The binder, an antibody Fv, covers a surface of a bacterial DUF5615 domain-containing protein where helices, strands and their connecting loops come together. Leucine, valine, proline and tryptophan side chains offer nonpolar footholds there, interspersed with arginines and other polar residues.

Target sequence: MPLMKRLRQMRILLDENFPLDFVKLCVADKMTVLYVHSLGWSGVKNGDLLRRAANVCEVFVTLDRNLEFQQNIKVLPFGVVVLCARSNRIADLAPHIDSLLKAASRVRLGKVEHVGRISAA

Starting binder: VH: QVQLVQSGAEVKKPGASVKVSCKASGYISDNFRIHWVRQAPGQGLEWMGYITLKLDFINYHQNFKDRVTMTRDTSISTAYMELSRLRSDDTAVYYCARMPTKYDRDPGPYPWGQGTTVTVSS VL: DIVMSQSPSSLSASVGDRVTITCKSSQSLYISRIKQNFLAWYQQKPGKSPKLLIYWASSRQSGVPDRFSGSGSGTDFTLTISSLQPEDFATYYCQQYLVDYTFGQGTKLEIK

This is the structural model for those sequences.
């Protein structure tokens, strides 16, 4: 029998490019939402940010579509969710909240899930 | 139960390199980190960095990043720490260890290796 | 980088005494959303490897006697030994693990 409850709080960390108003909308049962600014980590470069994320979260959430081409995601001890939106304005981000949180709940360590569509094929 | 067993003592000259091994036995999780910590004679503990045994995820302390290389061989559950351009003040006991992480909601174990004495002398 | 400062550097005590050791960090180790402090305490006896006593500031490692307790939050932490035993004479280190892993300088506990 596990010492933890069967239902576990998943910790997700949103990078500094998300507006605070969006971060406040990211609420889900069984999730703890962390934010780079609230940790005092604004301006930390991606390599160092990922090393810090490894100590605090199971999922890192970013607007940076280039992260997976700049960093070796498959060795990370957490999952990555990339939100592909037209801008970081709340109107462009808010429609994706449910799909973002759903992707965060299923992404496995060392994997990337993309949320949002730039264009239909 | 997890145990960490290190390679034997080393005597080196200044300018040389040393490579210390740390073999983990028992259950090894996907996030199993091997930390390296050194302790000079009469001094405190100094964290050098870690490597994840099953992932090649590495974190070096800033003071060592130019001289330390951490590697692993997953087929034998072994981590390595190599320190180059040795100086006399690198004389220390070098430990490998498991330490608390975000995944350690259950009690340990958090073993330390027995230590490897590295002596750097002219 | 997060600096860890311990106090005192050394102390002498008798078997049966209550002993407190303090540790201060240069930055808060508390994340309110997690309700956890990223702080550990270790014991090291001469010629031996360190041994984890406390993690998450107050959680005792399996096999650690009840006389050891950790308290505090944010930047100020305390290790307490409620009734000192002969085997408790050692050096004690605090450690933060929020940003990298940094040890305090140690507190040597000697028999009086």
């Amino acid at each position: 029998m596990p010492l933890m409850k069967r239902l576990r709080q998943m910790r997700i960390l949103l990078d500094e490019n998300f507006p605070l108003d969006f971060v406040k909308l990211c609420v889900a049962d069984k999730m703890t939402v962390l934010y780079v600014h609230s940790l005092g980590w604004s301006g930390v470069k991606n390599g160092d940010l990922l090393r810090r994320a490894a100590n605090v979260c199971e999922v890192f959430v970013t607007l940076d579509r280039n992260l997976e081409f700049q960093q070796n995601i498959k060795v990370l001890p957490f999952g990555v969710v990339v939100l592909c939106a037209r801008s970081n304005r709340i109107a462009d981000l808010a429609p994706h909240i449910d799909s973002l949180l759903k992707a965060a709940s299923r992404v496995r360590l060392g994997k990337v899930e993309h949320v949002g569509r730039i264009s239909a094929a | 139960q997890v145990q960490l067993v290190q390679s034997g003592a080393e005597v080196k000259k200044p300018g040389a390199s040393v490579k210390v091994s740390c073999k983990a036995s028992g259950y090894i999780s996907d996030n199993f980190r091997i930390h390296w910590v050194r302790q000079a004679p009469g001094q405190g503990l100094e964290w050098m960095g870690y490597i994840t045994l099953k992932l090649d995820f590495i974190n070096y302390h800033q003071n060592f990043k130019d001289r330390v290389t951490m590697t692993r061989d997953t087929s034998i559950s072994t981590a390595y720490m190599e320190l180059s351009r040795l100086r006399s003040d690198d004389t220390a006991v070098y430990y490998c260890a498991r330490m608390p992480t975000k995944y350690d909601r259950d009690p340990g174990p958090y073993p330390w290796g027995q230590g490897t004495t590295v002596t750097v002398s002219s | 980088d997060i600096v860890m400062s311990q106090s005192p550097s050394s102390l002498s005590a008798s078997v049966g005494d209550r002993v407190t050791i303090t540790c201060k960090s240069s930055q808060s180790l508390y994340i309110s959303r997690i309700k956890q402090n990223f702080l550990a305490w270790y014991q090291q006896k001469p010629g031996k490897s360190p041994k984890l006593l406390i993690y998450w500031a107050s959680s005792r490692q399996s096999g650690v006697p009840d006389r050891f307790s950790g308290s505090g939050s944010g930047t100020d932490f305390t290790l307490t030994i409620s009734s000192l035993q002969p085997e408790d004479f050692a050096t004690y280190y605090c450690q933060q693990y929020l940003v990298d892993y940094t040890f305090g300088q140690g507190t040597k506990l000697e028999i009086k």

Numbering is sequential along each chain. Binder residues are marked heavy-chain or light-chain, and each candidate is made from and compared with the incumbent, the best design so far. All structures and effects on binding are computed rather than measured, reflecting how a prediction rates each interface.

## Heavy-chain R33G

The heavy-chain R33G candidate underperforms the starting design in silico by a wide margin. The arginine, in CDR-H1, hydrogen-bonds to target N55 and the backbone of target A54. Glycine has no side chain to reach them, a likely cause of the drop, although this candidate cannot be placed reliably on the target.

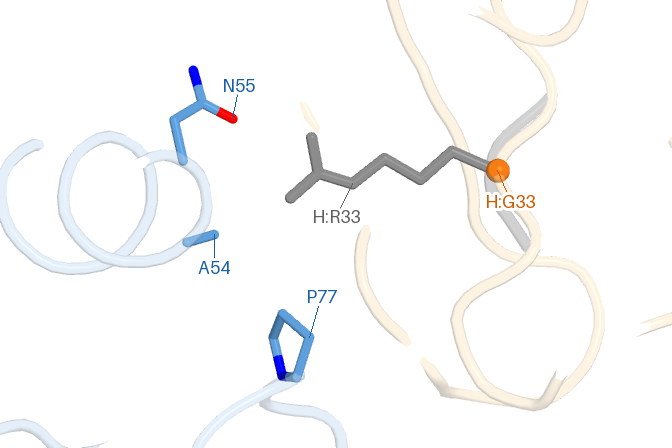
Heavy-chain R33G is laid onto the earlier design's pose, with the old side chain in gray, the new residue in orange and target A54, N55 and P77 in blue. Only one of the repeated predictions is pictured each time, with dashes for its possible hydrogen bonds; some don't hold up in repeat predictions, and the text doesn't count them.

## Light-chain R33E

Light-chain R33E outperforms the starting design in silico and becomes the incumbent. Both side chains rest against target L34 from CDR-L1, so the contacts do not explain the gain. A negative charge may simply suit this arginine-rich surface better than a positive one.

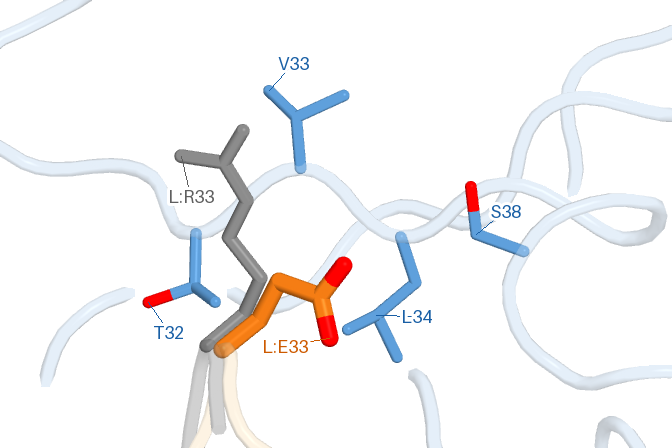
Light-chain R33E is shown with target T32, V33, L34 and S38.

## Heavy-chain F57M

With heavy-chain F57M, the design underperforms badly in silico. The CDR-H2 phenylalanine lies against target R51, A54, V75, L76 and P77, while methionine reaches neither R51 nor A54. Heavy-chain L55 also loses target P77. The broad, rigid ring probably fills this site better than a flexible side chain, and a new hydrogen bond from light-chain Y101 to target N55 does not compensate.

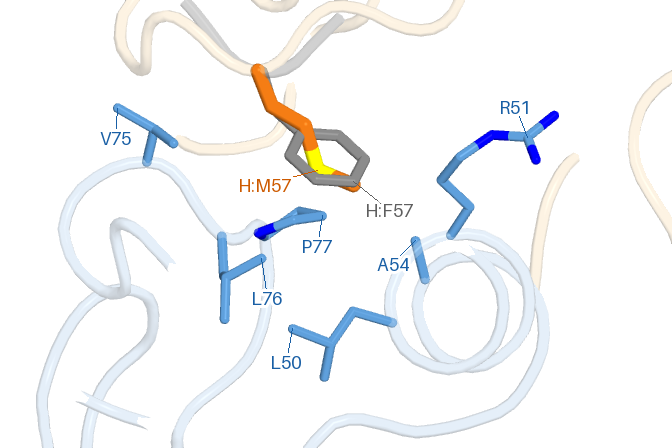
Heavy-chain F57M appears among target R51, A54, V75, L76 and P77.

## Light-chain L98Y

Light-chain L98Y underperforms the incumbent in silico. This CDR-L3 position keeps its backbone hydrogen bond to target N55, and tyrosine adds packing against target W41 and V56. Elsewhere, heavy-chain D30 picks up target L109 and light-chain I31 picks up target V56. These added contacts leave the decline unexplained.

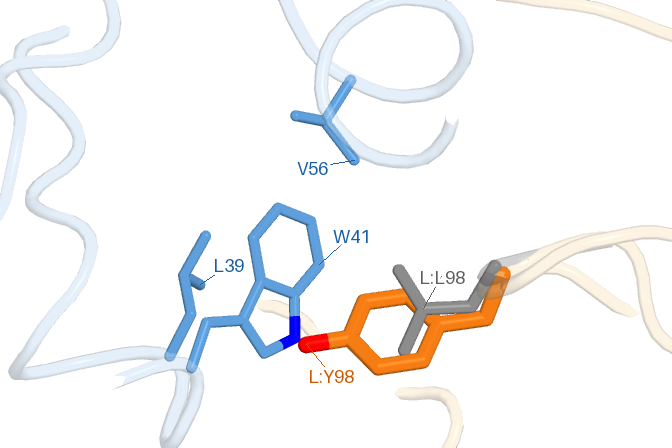
Light-chain L98Y is drawn beside target L39, W41 and V56.

## Light-chain V99D

The light-chain V99D edit underperforms severely in silico. Valine, in CDR-L3, sits against target W41 and R52; with aspartate, the modelled placement is too uncertain to read contacts from. Although a nearby arginine might seem to invite an acid, the cost of stripping water from a charge beside tryptophan plausibly dominates.

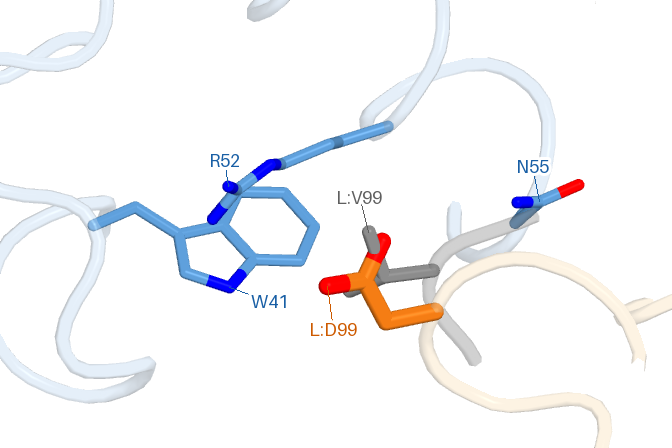
Light-chain V99D is shown with target W41, R52 and N55.

## Light-chain I31L

In silico, light-chain I31L greatly underperforms the incumbent. The CDR-L1 isoleucine touches target L39. Leucine keeps that contact and adds target V56, but light-chain I34 loses its packing against target L34. The two isomers differ only in branching, which suggests that shape here helps position the rest of the loop.

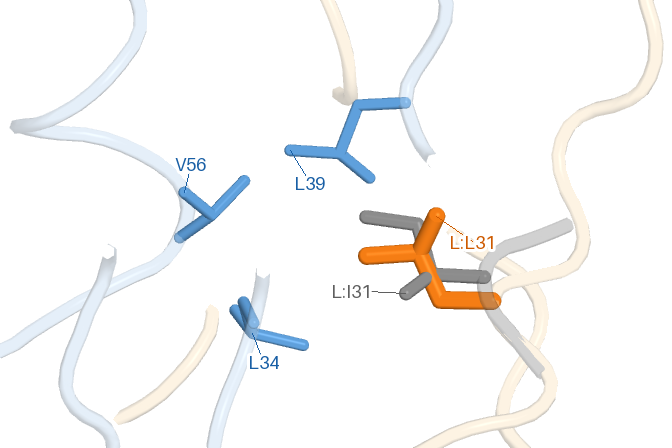
Light-chain I31L appears with target L34, L39 and V56.

## Heavy-chain K102G

Heavy-chain K102G outperforms the incumbent in silico and is carried forward. The CDR-H3 lysine lies along target A54 through C57, hydrogen-bonding to the backbones of A54 and C57. Glycine gives this up, keeps a backbone hydrogen bond to target R11 and adds one to the backbone of target N55.

Meanwhile, heavy-chain R33 settles against target A54, and target E58 gains a hydrogen bond from heavy-chain Y103 and a salt bridge with heavy-chain R105. A small, flexible residue may let the loop seat itself better.

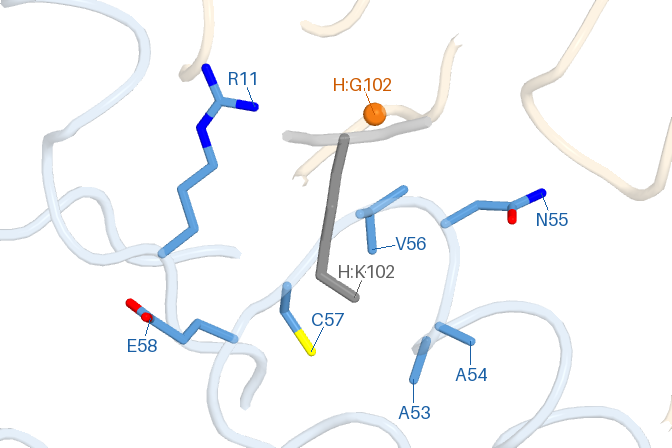
Heavy-chain K102G is shown with target R11 and the stretch from A53 to E58.

## Heavy-chain R33Y

Heavy-chain R33Y roughly ties the incumbent in silico, so arginine stays. Tyrosine gives up the contacts with target A54 and N55, hydrogen bonds included, and leans on target P77 instead. Taken with the glycine result, this suggests that a large side chain reaching the target matters more than those particular bonds.

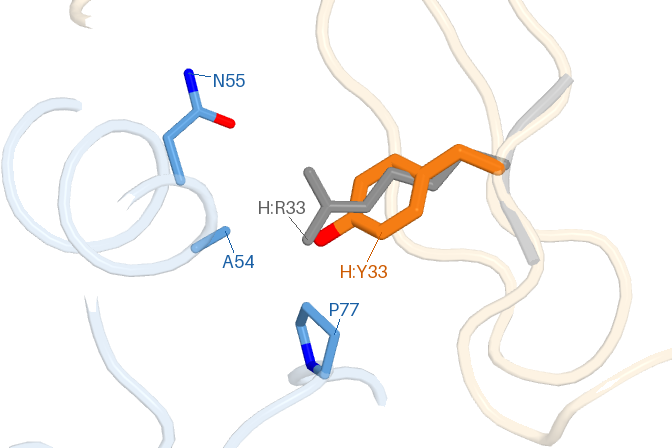
Heavy-chain R33Y is drawn beside target A54, N55 and P77.

## Light-chain Y101P

The candidate with light-chain Y101P underperforms sharply in silico. The CDR-L3 tyrosine only grazes target N55, and proline makes no consistent contact. Other losses are indirect: light-chain Y97 drops its backbone hydrogen bond to target N55, light-chain V99 leaves target W41, and heavy-chain Y103 no longer bonds to target E58. Proline's constrained backbone may distort the loop and its neighbours.

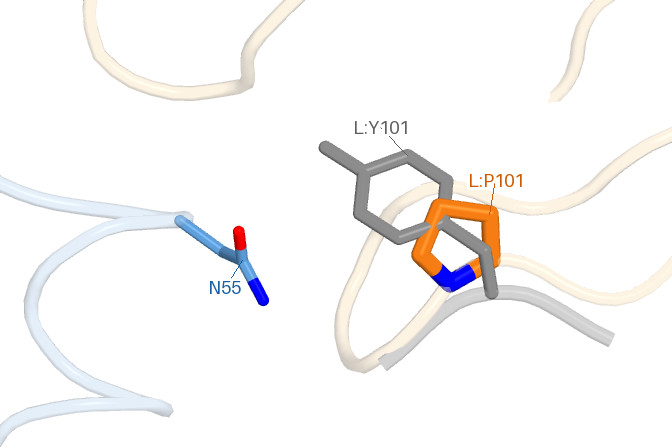
Light-chain Y101P is shown with target N55.

## Light-chain Y101H

Light-chain Y101H performs on a par with the incumbent in silico and is not kept. Histidine brushes target N55 much as tyrosine does. Tolerance of another aromatic residue fits the idea that this position mainly supports the loop's shape.

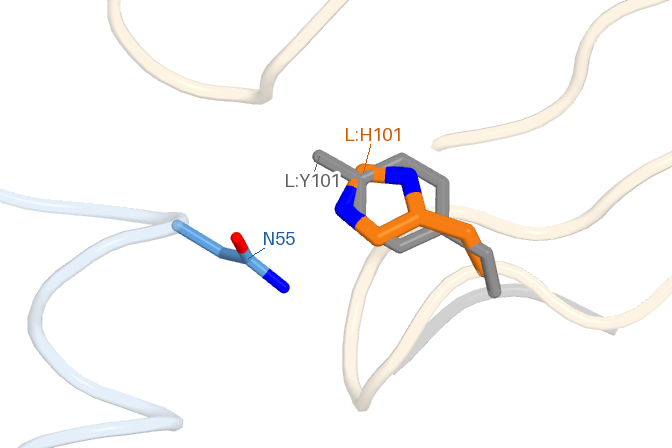
Light-chain Y101H is shown with target N55.

## Heavy-chain Y103T

With heavy-chain Y103T, the candidate outperforms the incumbent in silico and replaces it. The CDR-H3 tyrosine contacts target R11, C57 and E58, with a hydrogen bond to E58. Threonine instead nestles against target V56 and C57, and its backbone hydrogen-bonds to target R8.

Heavy-chain R105 trades its salt bridge with target E58 for a hydrogen bond to the backbone of target R8, while light-chain Y97 loses its backbone bond to target N55. The compact, beta-branched residue may allow a closer fit that outweighs these losses.

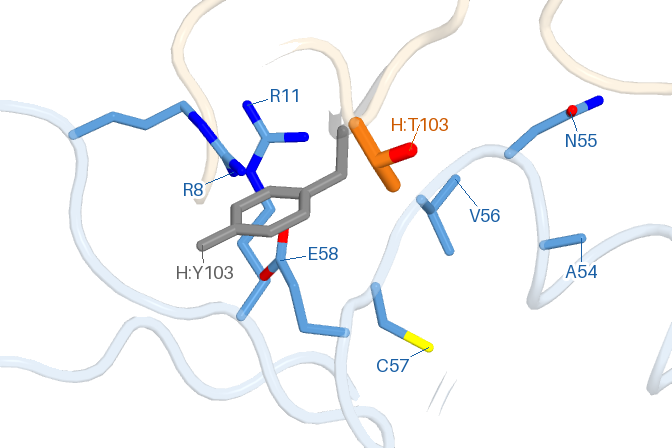
Heavy-chain Y103T appears with target R8, R11, V56, C57 and E58.

## Heavy-chain T103V

Heavy-chain T103V makes little difference in silico, and threonine remains. Valine keeps the same contacts with target R8, V56 and C57, so shape seems to matter more than the hydroxyl. The salt bridge from heavy-chain R105 to target E58 and the bond from light-chain Y97 to target N55 return without evident benefit.

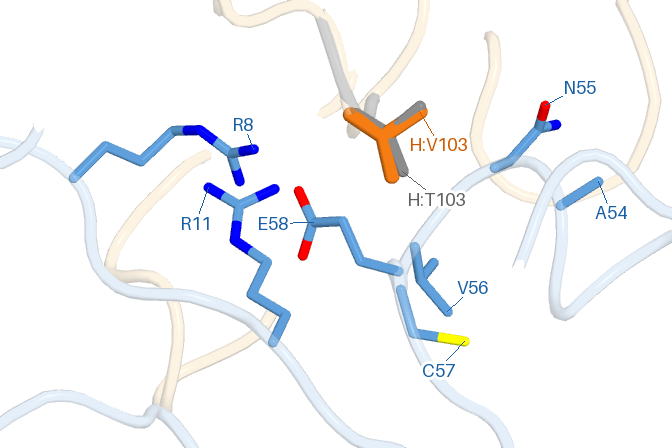
Heavy-chain T103V appears with target R8, R11, V56, C57 and E58.

## Heavy-chain I58Q

The heavy-chain I58Q candidate comes out about level in silico and is set aside. Either residue only skims target R51 from CDR-H2, consistent with a peripheral role. Light-chain Y101 gains a hydrogen bond to target N55, to no clear effect.

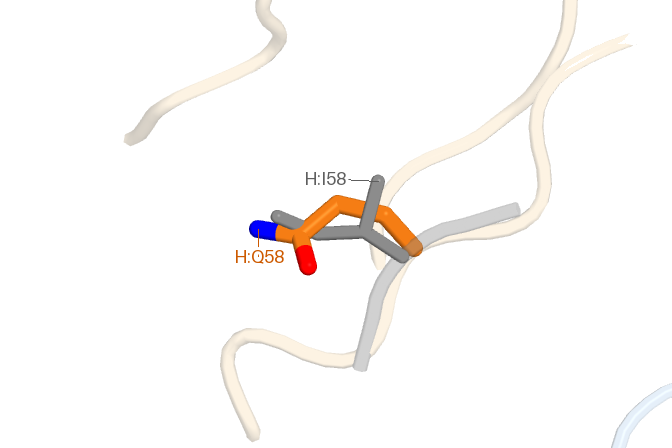
Heavy-chain I58Q is shown with no target residue near enough to draw.

## Heavy-chain D106Q

Heavy-chain D106Q leaves performance in silico essentially unchanged, and the incumbent stands. Neither residue at this CDR-H3 position makes lasting contact with the target, which probably explains why removing the charge matters so little.

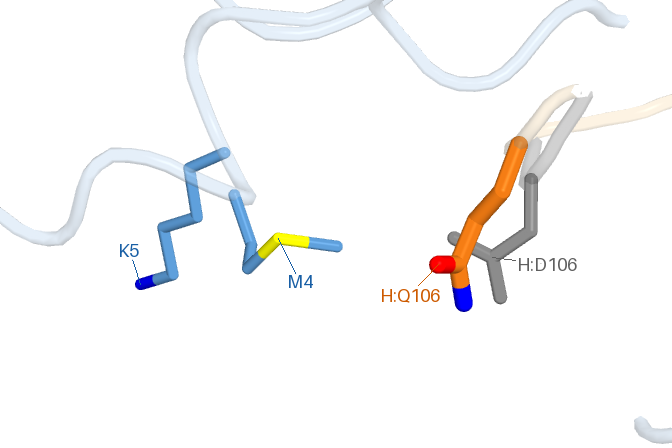
Heavy-chain D106Q is drawn with target M4 and K5.

## Heavy-chain D56R

In silico, heavy-chain D56R is comparable to the incumbent and is not adopted. The CDR-H2 aspartate has only glancing contact with target V75, as arginine does with target N72 and V75. This edge of the interface appears to accept either charge.

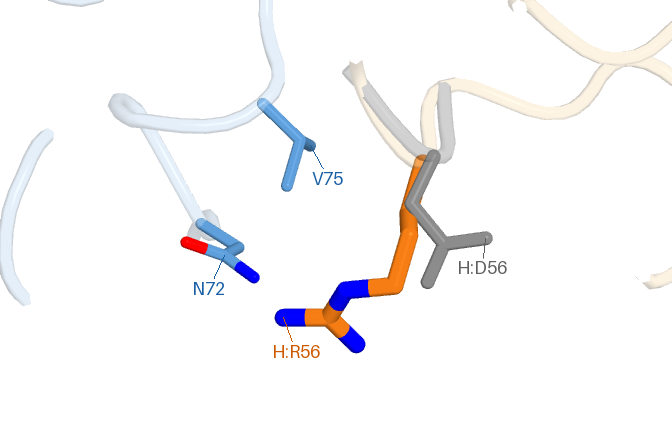
Heavy-chain D56R is shown beside target N72 and V75.

## The resulting design

The best design combines light-chain R33E with heavy-chain K102G+Y103T. It far outperforms the start in silico, and its interface is predicted with confidence.

Final binder: VH: QVQLVQSGAEVKKPGASVKVSCKASGYISDNFRIHWVRQAPGQGLEWMGYITLKLDFINYHQNFKDRVTMTRDTSISTAYMELSRLRSDDTAVYYCARMPTGTDRDPGPYPWGQGTTVTVSS VL: DIVMSQSPSSLSASVGDRVTITCKSSQSLYISEIKQNFLAWYQQKPGKSPKLLIYWASSRQSGVPDRFSGSGSGTDFTLTISSLQPEDFATYYCQQYLVDYTFGQGTKLEIK

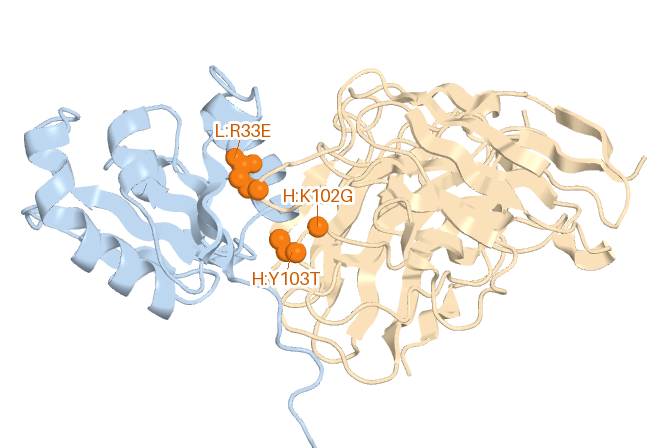
The whole complex shows the target in pale blue and the binder in pale orange, with side chains that differ from the start as orange spheres.

## What the predictions favor

The predictions favor well-fitted nonpolar packing around hydrogen bonds to target A54 and N55. The patch around target V75 and P77 suits an aromatic ring at heavy-chain 57, flanked by heavy-chain L55. Heavy-chain 33 calls for a large side chain, with arginine or tyrosine serving. Beta-branched hydrophobic residues are preferred at light-chain 31, against target L39, and light-chain 99, against target W41 and R52.

In CDR-H3, the predictions prefer glycine at heavy-chain 102 and threonine or valine at heavy-chain 103, where the backbone bonds to target R11 and R8. Glutamate is favored over arginine at light-chain 33, while heavy-chain 56, 58 and 106 tolerate the edits tried.

For predicted binding, the changes to avoid are glycine at heavy-chain 33, methionine at heavy-chain 57, leucine at light-chain 31, tyrosine at light-chain 98, aspartate at light-chain 99 and proline at light-chain 101. On this surface, side-chain shape and loop geometry appear to be better guides than added contacts.